User: The target is uL24, a protein of the bacterial large ribosomal subunit, and the binder is a nanobody.

Target: MKIKKGDEVIVIAGKDKGATGKVKKALPKEQRVIVEGVNLIKKHKKANQAGGQQGEVVTLEAPIHVSNVALLEDGRPTRVGYRFKEDGTKVRISRRTGKEI

Starting nanobody: QLQLVESGGGLVQAGGSMRLSCAASGTGRPFYMGWHRQAPGKQRELVARIGQTVPDYDDSVKGRFTISRDNTKNTVYLQMNSLKVEDTAVYYCAAEVLDPRNPFEVETYWGQGTQVTVSS

The two are predicted to dock like this:
Amino acid sequence: MKIKKGDEVIVIAGKDKGATGKVKKALPKEQRVIVEGVNLIKKHKKANQAGGQQGEVVTLEAPIHVSNVALLEDGRPTRVGYRFKEDGTKVRISRRTGKEI
Amino acid sequence: QLQLVESGGGLVQAGGSMRLSCAASGTGRPFYMGWHRQAPGKQRELVARIGQTVPDYDDSVKGRFTISRDNTKNTVYLQMNSLKVEDTAVYYCAAEVLDPRNPFEVETYWGQGTQVTVSS
Repeated sequence: MKIKKGDEVIVIAGKDKGATGKVKKALPKEQRVIVEGVNLIKKHKKANQAGGQQGEVVTLEAPIHVSNVALLEDGRPTRVGYRFKEDGTKVRISRRTGKEI
Repeated sequence: QLQLVESGGGLVQAGGSMRLSCAASGTGRPFYMGWHRQAPGKQRELVARIGQTVPDYDDSVKGRFTISRDNTKNTVYLQMNSLKVEDTAVYYCAAEVLDPRNPFEVETYWGQGTQVTVSS
């Protein structure tokens, strides 16, 4: 998957377009990522039922599809390419600079 | 079209503190805002930049300068502490916006600059 945990990304489409953040988690089977501060949702957690029943609302990041984000390289949106090393391992490269990511 | 209005700046003694502000108005939603500076005879260099996560600082100002952003006002602030004579420069606000036709291109908008002078 072109985007990995720890990458800095920018949202290029959808309701959070222009937002930036670090990838907290990659979900390769879904082609989605969880990005710090992006796609925030409120989830209502049930209160403990011992008679004091104030529920709790928490804010968390929902997954976003990788097609809606771009890698940030030195603060610039960057397309990801690939090349193979001499030992056959596949590595990501920046299509903007040609450098290994 | 984005317009940037800087405020703050002036004269301060070494070891002192100063706070710069920059408000963005107009069309466009910057994904980064930040500060650059240009000392006499030198090129403009990045000082600090902030998006939605951890700020990015030049090594020469880490631990002394703090950038913060109020997204509801599209305003960025630079708190400058423990100022040194070598911090003397014109400080420029910058804002980066995705090109509406190509999200892999970035437009950069600049303020007019504000002078910061640190005297010994």

Where does the nanobody sit?

Model: On strands and loops that include the target's E8, I10, I12, K17 to T20, and D74 to R79. Numbering runs sequentially along each chain rather than by an antibody scheme. Every structure and binding outcome here is computed, not measured.

User: What is your verdict on the nanobody changes R49L and T108Y together: a help, a hindrance, or neither?

Model: A large predicted hindrance. The binder's R49 originally grazes target D74 and G75, and its T108 grazes target R76. Such light contacts hardly explain the drop, and the variant cannot be placed reliably, so neither change can be singled out.

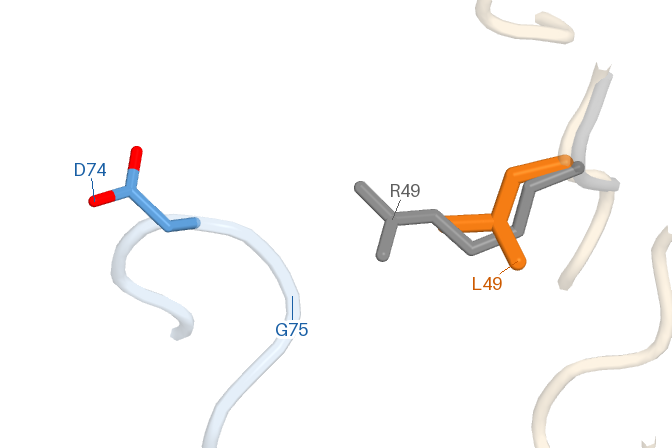
R49L near target D74 and G75, overlaid on the earlier pose, with the old side chain gray, the new one orange and target residues blue. These views use one predicted model apiece and draw its polar contacts as dashes; the text counts only contacts that most of the models share.

User: Does the F31V, Q52M variant hold the target more tightly?

Model: Seemingly not; its predicted grip loosens. Binder F31 lies against target I10, G18 and T20, while binder Q52 touches target A19 and makes a backbone hydrogen bond to T20. Valine may cover too little surface, but the new pose is uncertain and methionine could also contribute.

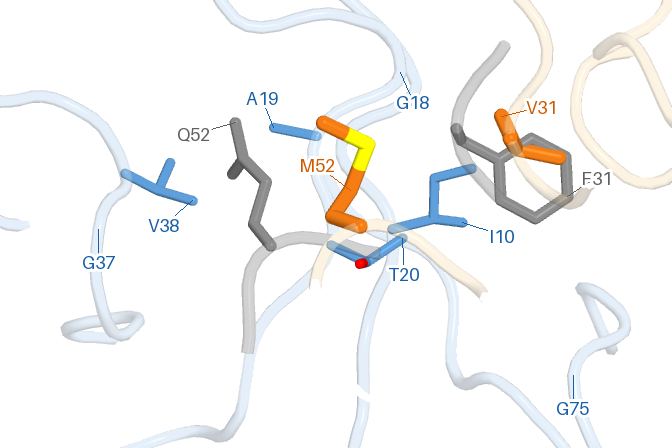
F31V and Q52M with target I10, G18, A19 and T20.

User: Would you expect T53E with V106I to destabilise the complex?

Model: Yes, it is predicted to be destabilised. Binder T53 hydrogen-bonds to target E8, and binder V106 rests on target R76 and P77. No dependable pose emerges afterwards; glutamate might repel E8, or isoleucine might crowd its neighbours.

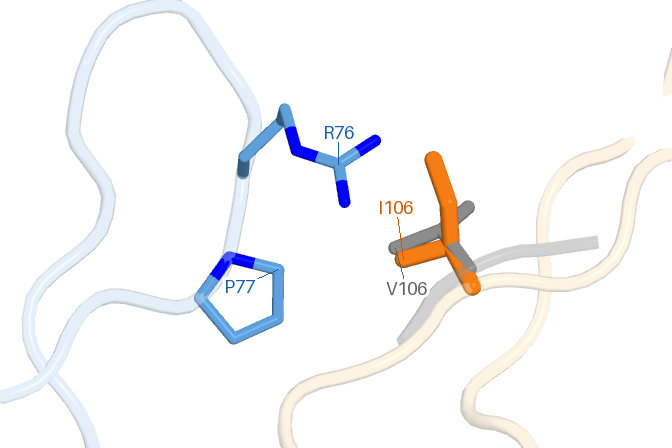
V106I with target R76 and P77.

User: Does P103K sacrifice binding strength?

Model: Yes, predicted strength is sacrificed. P103, in the binder's CDR3 loop, leans on target I12. Lysine's placement is unresolved, but a long, charged chain may suit that nonpolar neighbour poorly.

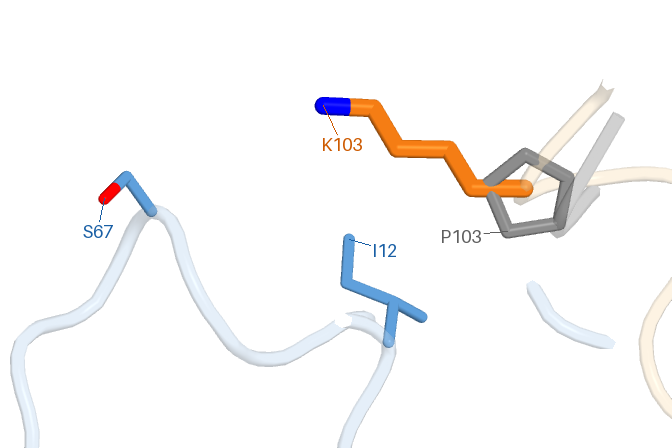
P103K with target I12 and S67.

User: Should I expect F104E to leave binding intact, or change it?

Model: Expect it to change, much for the worse. The binder's F104 ring nestles among target I12, A70, P77, T78 and R79. The variant finds no convincing pose, plausibly because burying a charge there is costly. The starting design remains the current lead.

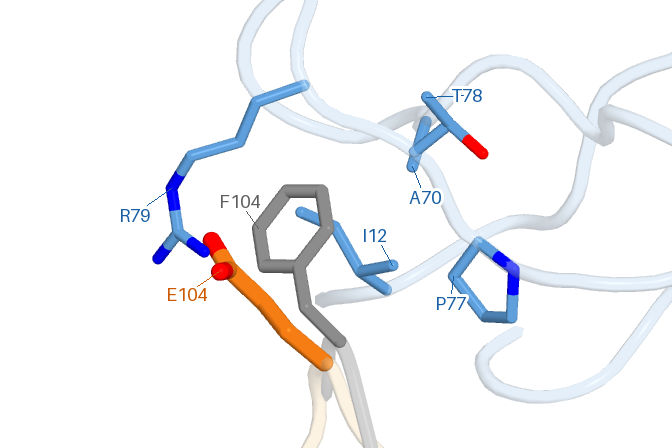
F104E overlaid on the earlier pose, with target I12, A70 and P77 to R79.

User: Is F31Y with G51T a help, a hindrance, or neither?

Model: Neither, really, in the prediction. Binder Y31 keeps target I10 and trades G18 and T20 for a hydrogen bond to the G75 backbone. Binder T51 settles against target T20, which glycine only skims. Gains and losses may cancel, and the pair is not kept.

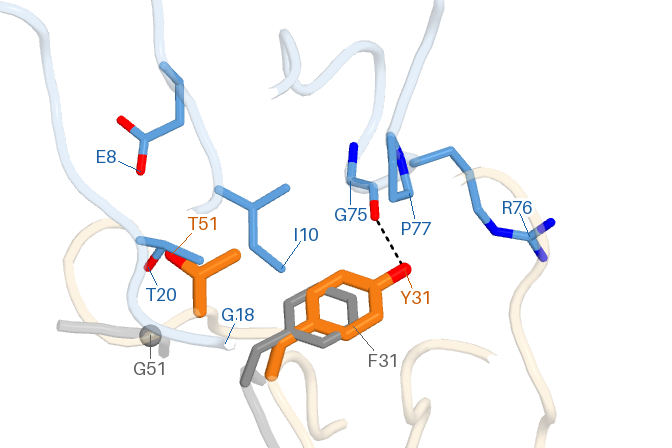
F31Y and G51T with target I10, G18, T20 and G75.

User: Does the Y32L variant hold on more tightly?

Model: Seemingly yes; modelled binding improves, making this the current lead. The contacts do not clearly explain why. Binder Y32 presses on target G75, whereas leucine only brushes G75 and R76. Binder R29 gains target G18, but binder F31 exchanges target G18 and T20 for P77, and binder Q52 loses target A19.

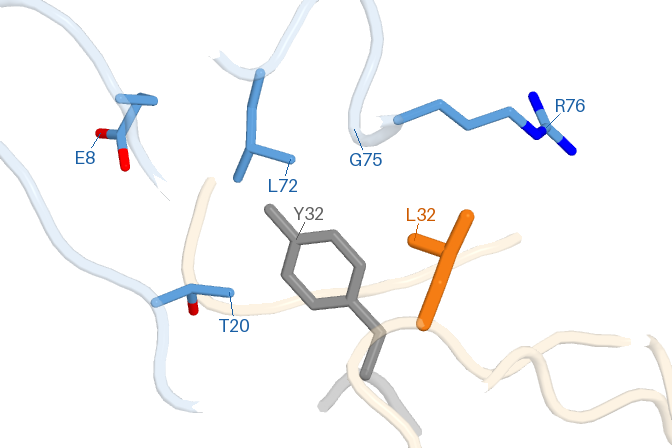
Y32L with target L72, G75 and R76.

User: Would you expect R49D with F104S to destabilise the complex?

Model: Yes, severely, according to the prediction, which leaves the pose unresolved. Binder R49 now sits near the similarly charged target R76, so aspartate might seem attractive. Serine, however, removes the binder's ring from between target I12 and P77. That is a plausible cause, though the changes are not separated.

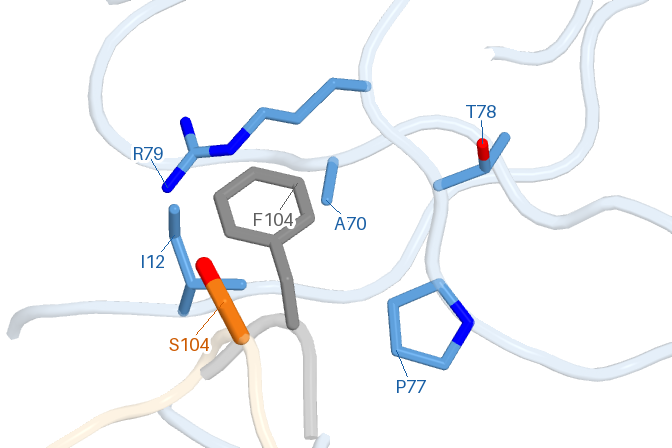
F104S overlaid on the earlier pose, with target I12, A70 and P77 to R79.

User: Does G51T alone sacrifice binding strength?

Model: No, predicted strength improves greatly, and this becomes the current lead. Binder G51 has no lasting contact, whereas threonine fits against target E8 and T20 and hydrogen-bonds to E8. Binder F31, L32 and Q52 also close onto target T20, G75 and A19, respectively. In the earlier design with Y31 and Y32, T51 lacks the E8 bond, so its value seems to depend on its neighbours.

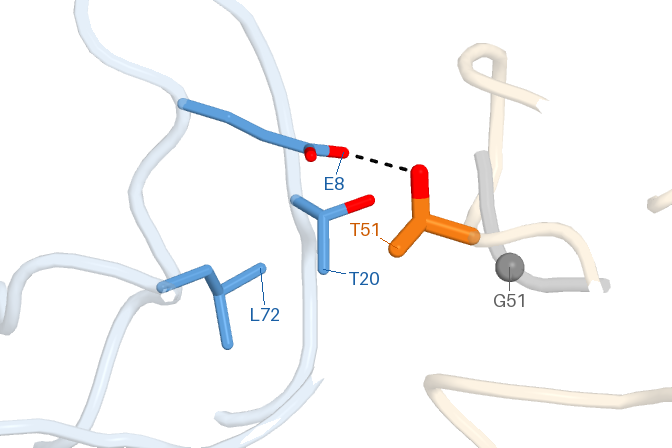
G51T with target E8, T20 and L72.

User: Should I expect D99G to leave binding intact, or change it?

Model: Expect it to stay intact. Binder D99 has no consistent partner on the target, and glycine merely grazes target K17, so little seems at stake. The change is not kept.

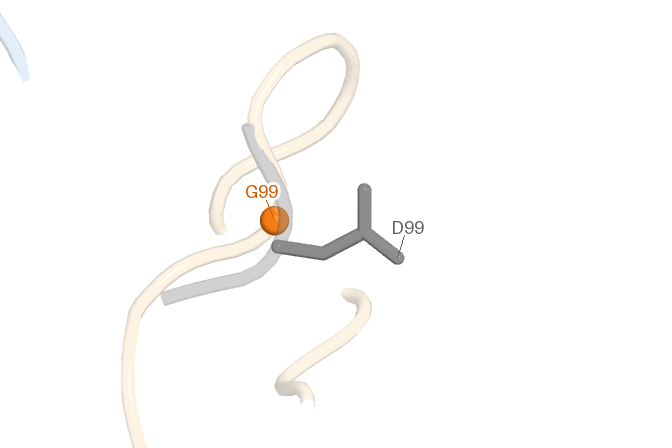
D99G, with no target residue close enough to be drawn.

User: What is your verdict on T51S: a help, a hindrance, or neither?

Model: A major hindrance to computed binding. Serine retains a hydroxyl, yet loses target E8 and only skims T20. Binder Q52 also loses its hydrogen bonds to T20, and binder V54 its contact with E8. In this design, threonine's methyl group may help seat the whole CDR2 loop. T51 stays.

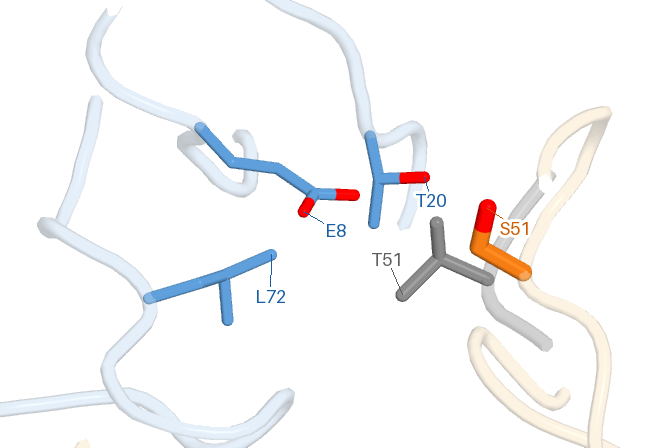
T51S with target E8, T20 and L72.

User: Does the F104Y variant hold the target more tightly?

Model: Seemingly not; its predicted grip stays similar. Both rings meet target I12, A70, P77, T78 and R79, suggesting that the aromatic surface matters and the hydroxyl adds little. The current lead keeps F104.

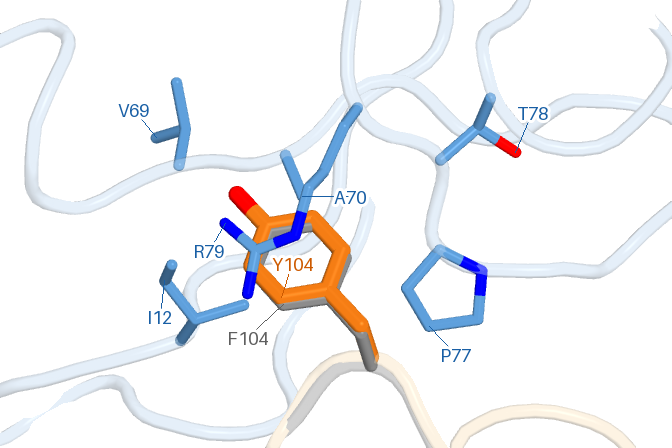
F104Y with target I12, A70 and P77 to R79.

User: Would you expect R29S to destabilise the complex?

Model: No, modelled stability stays about the same. Binder R29 hydrogen-bonds to the target's K17 backbone and lies along G18 and A19. Serine gives up these contacts, so they appear dispensable, perhaps because pinning down a flexible arginine has its own cost. The change is not carried forward.

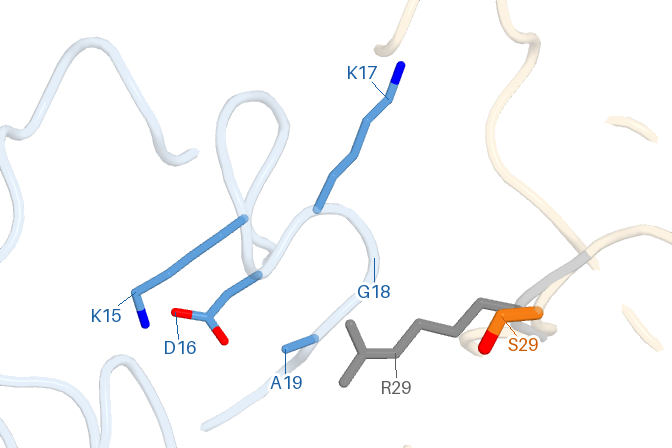
R29S with target K17, G18 and A19.

User: Does F31Y with E96Y sacrifice binding strength?

Model: No, predicted strength improves, and both enter the current lead. Binder Y31 keeps target I10 and T20 while adding a hydrogen bond to the G75 backbone. Binder Y96 rests against target R76, replacing glutamate's salt bridge, and binder R49 gains a salt bridge with target D74. Either change, or both, could be responsible.

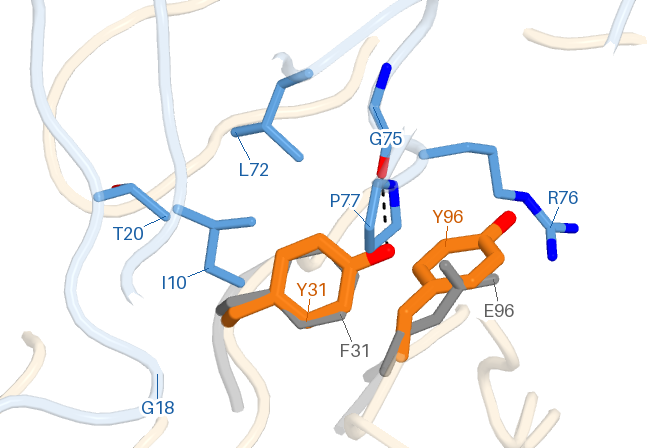
F31Y and E96Y with target I10, T20, G75 and R76.

User: Should I expect P103S to leave binding intact, or change it?

Model: Leave it intact, by the prediction. Serine touches target I12 as proline does. Given the lysine result, compactness may matter more here than proline's rigidity. The current lead retains P103.

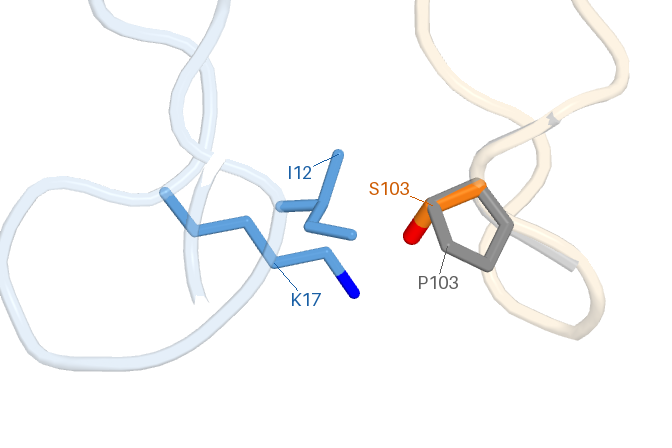
P103S with target I12 and K17.

User: And T51S on this lead: a help, a hindrance, or neither?

Model: Neither, really, for predicted binding. Serine loses threonine's packing against target E8, but this time preserves the hydrogen bond to it and the contact with T20. Perhaps the interface with binder Y31 and Y96 is steady enough to spare the methyl group. T51 stays.

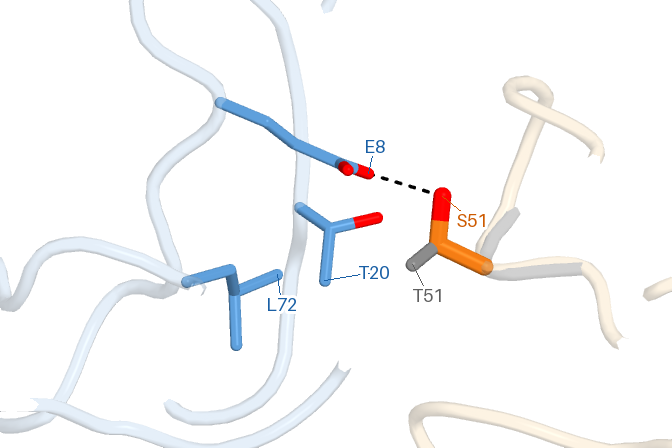
T51S with target E8, T20 and L72.

User: Which design comes out best overall?

Model: The one carrying F31Y, Y32L, G51T and E96Y. It has a confidently modelled interface and is predicted to bind far better than the start.

Its sequence: QLQLVESGGGLVQAGGSMRLSCAASGTGRPYLMGWHRQAPGKQRELVARITQTVPDYDDSVKGRFTISRDNTKNTVYLQMNSLKVEDTAVYYCAAYVLDPRNPFEVETYWGQGTQVTVSS

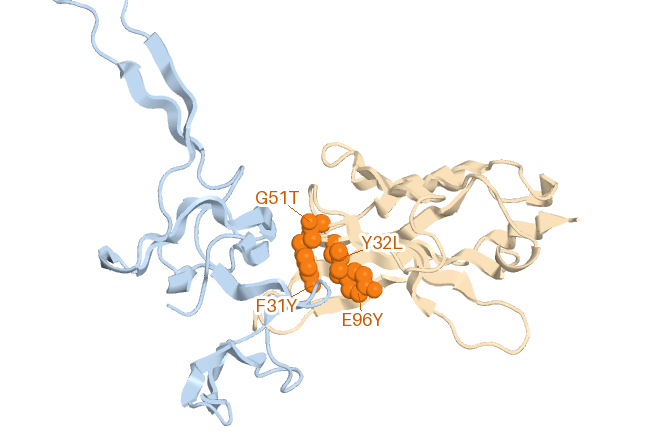
The whole final complex, with the target pale blue, the binder pale orange and the side chains that differ from the start as orange spheres.

User: What does this target want from a binder?

Model: In CDR3, the predictions favor an aromatic ring, phenylalanine or tyrosine, at binder position 104 against target I12, A70 and P77 to R79, with a compact residue at binder 103. In CDR2, they favor a small hydroxyl-bearing side chain at 51 to meet target E8 and T20, with threonine more dependable than serine and binder Q52 and V54 adding contacts alongside.

Around target G75 and R76, they prefer leucine to tyrosine at binder 32, and favor tyrosines at 31 and 96 as a pair. They argue against glutamate at binder 104, lysine at 103 and glycine at 51. Serine at 104, valine at 31, glutamate at 53 and replacing R49 also look risky, though each appears only alongside another change.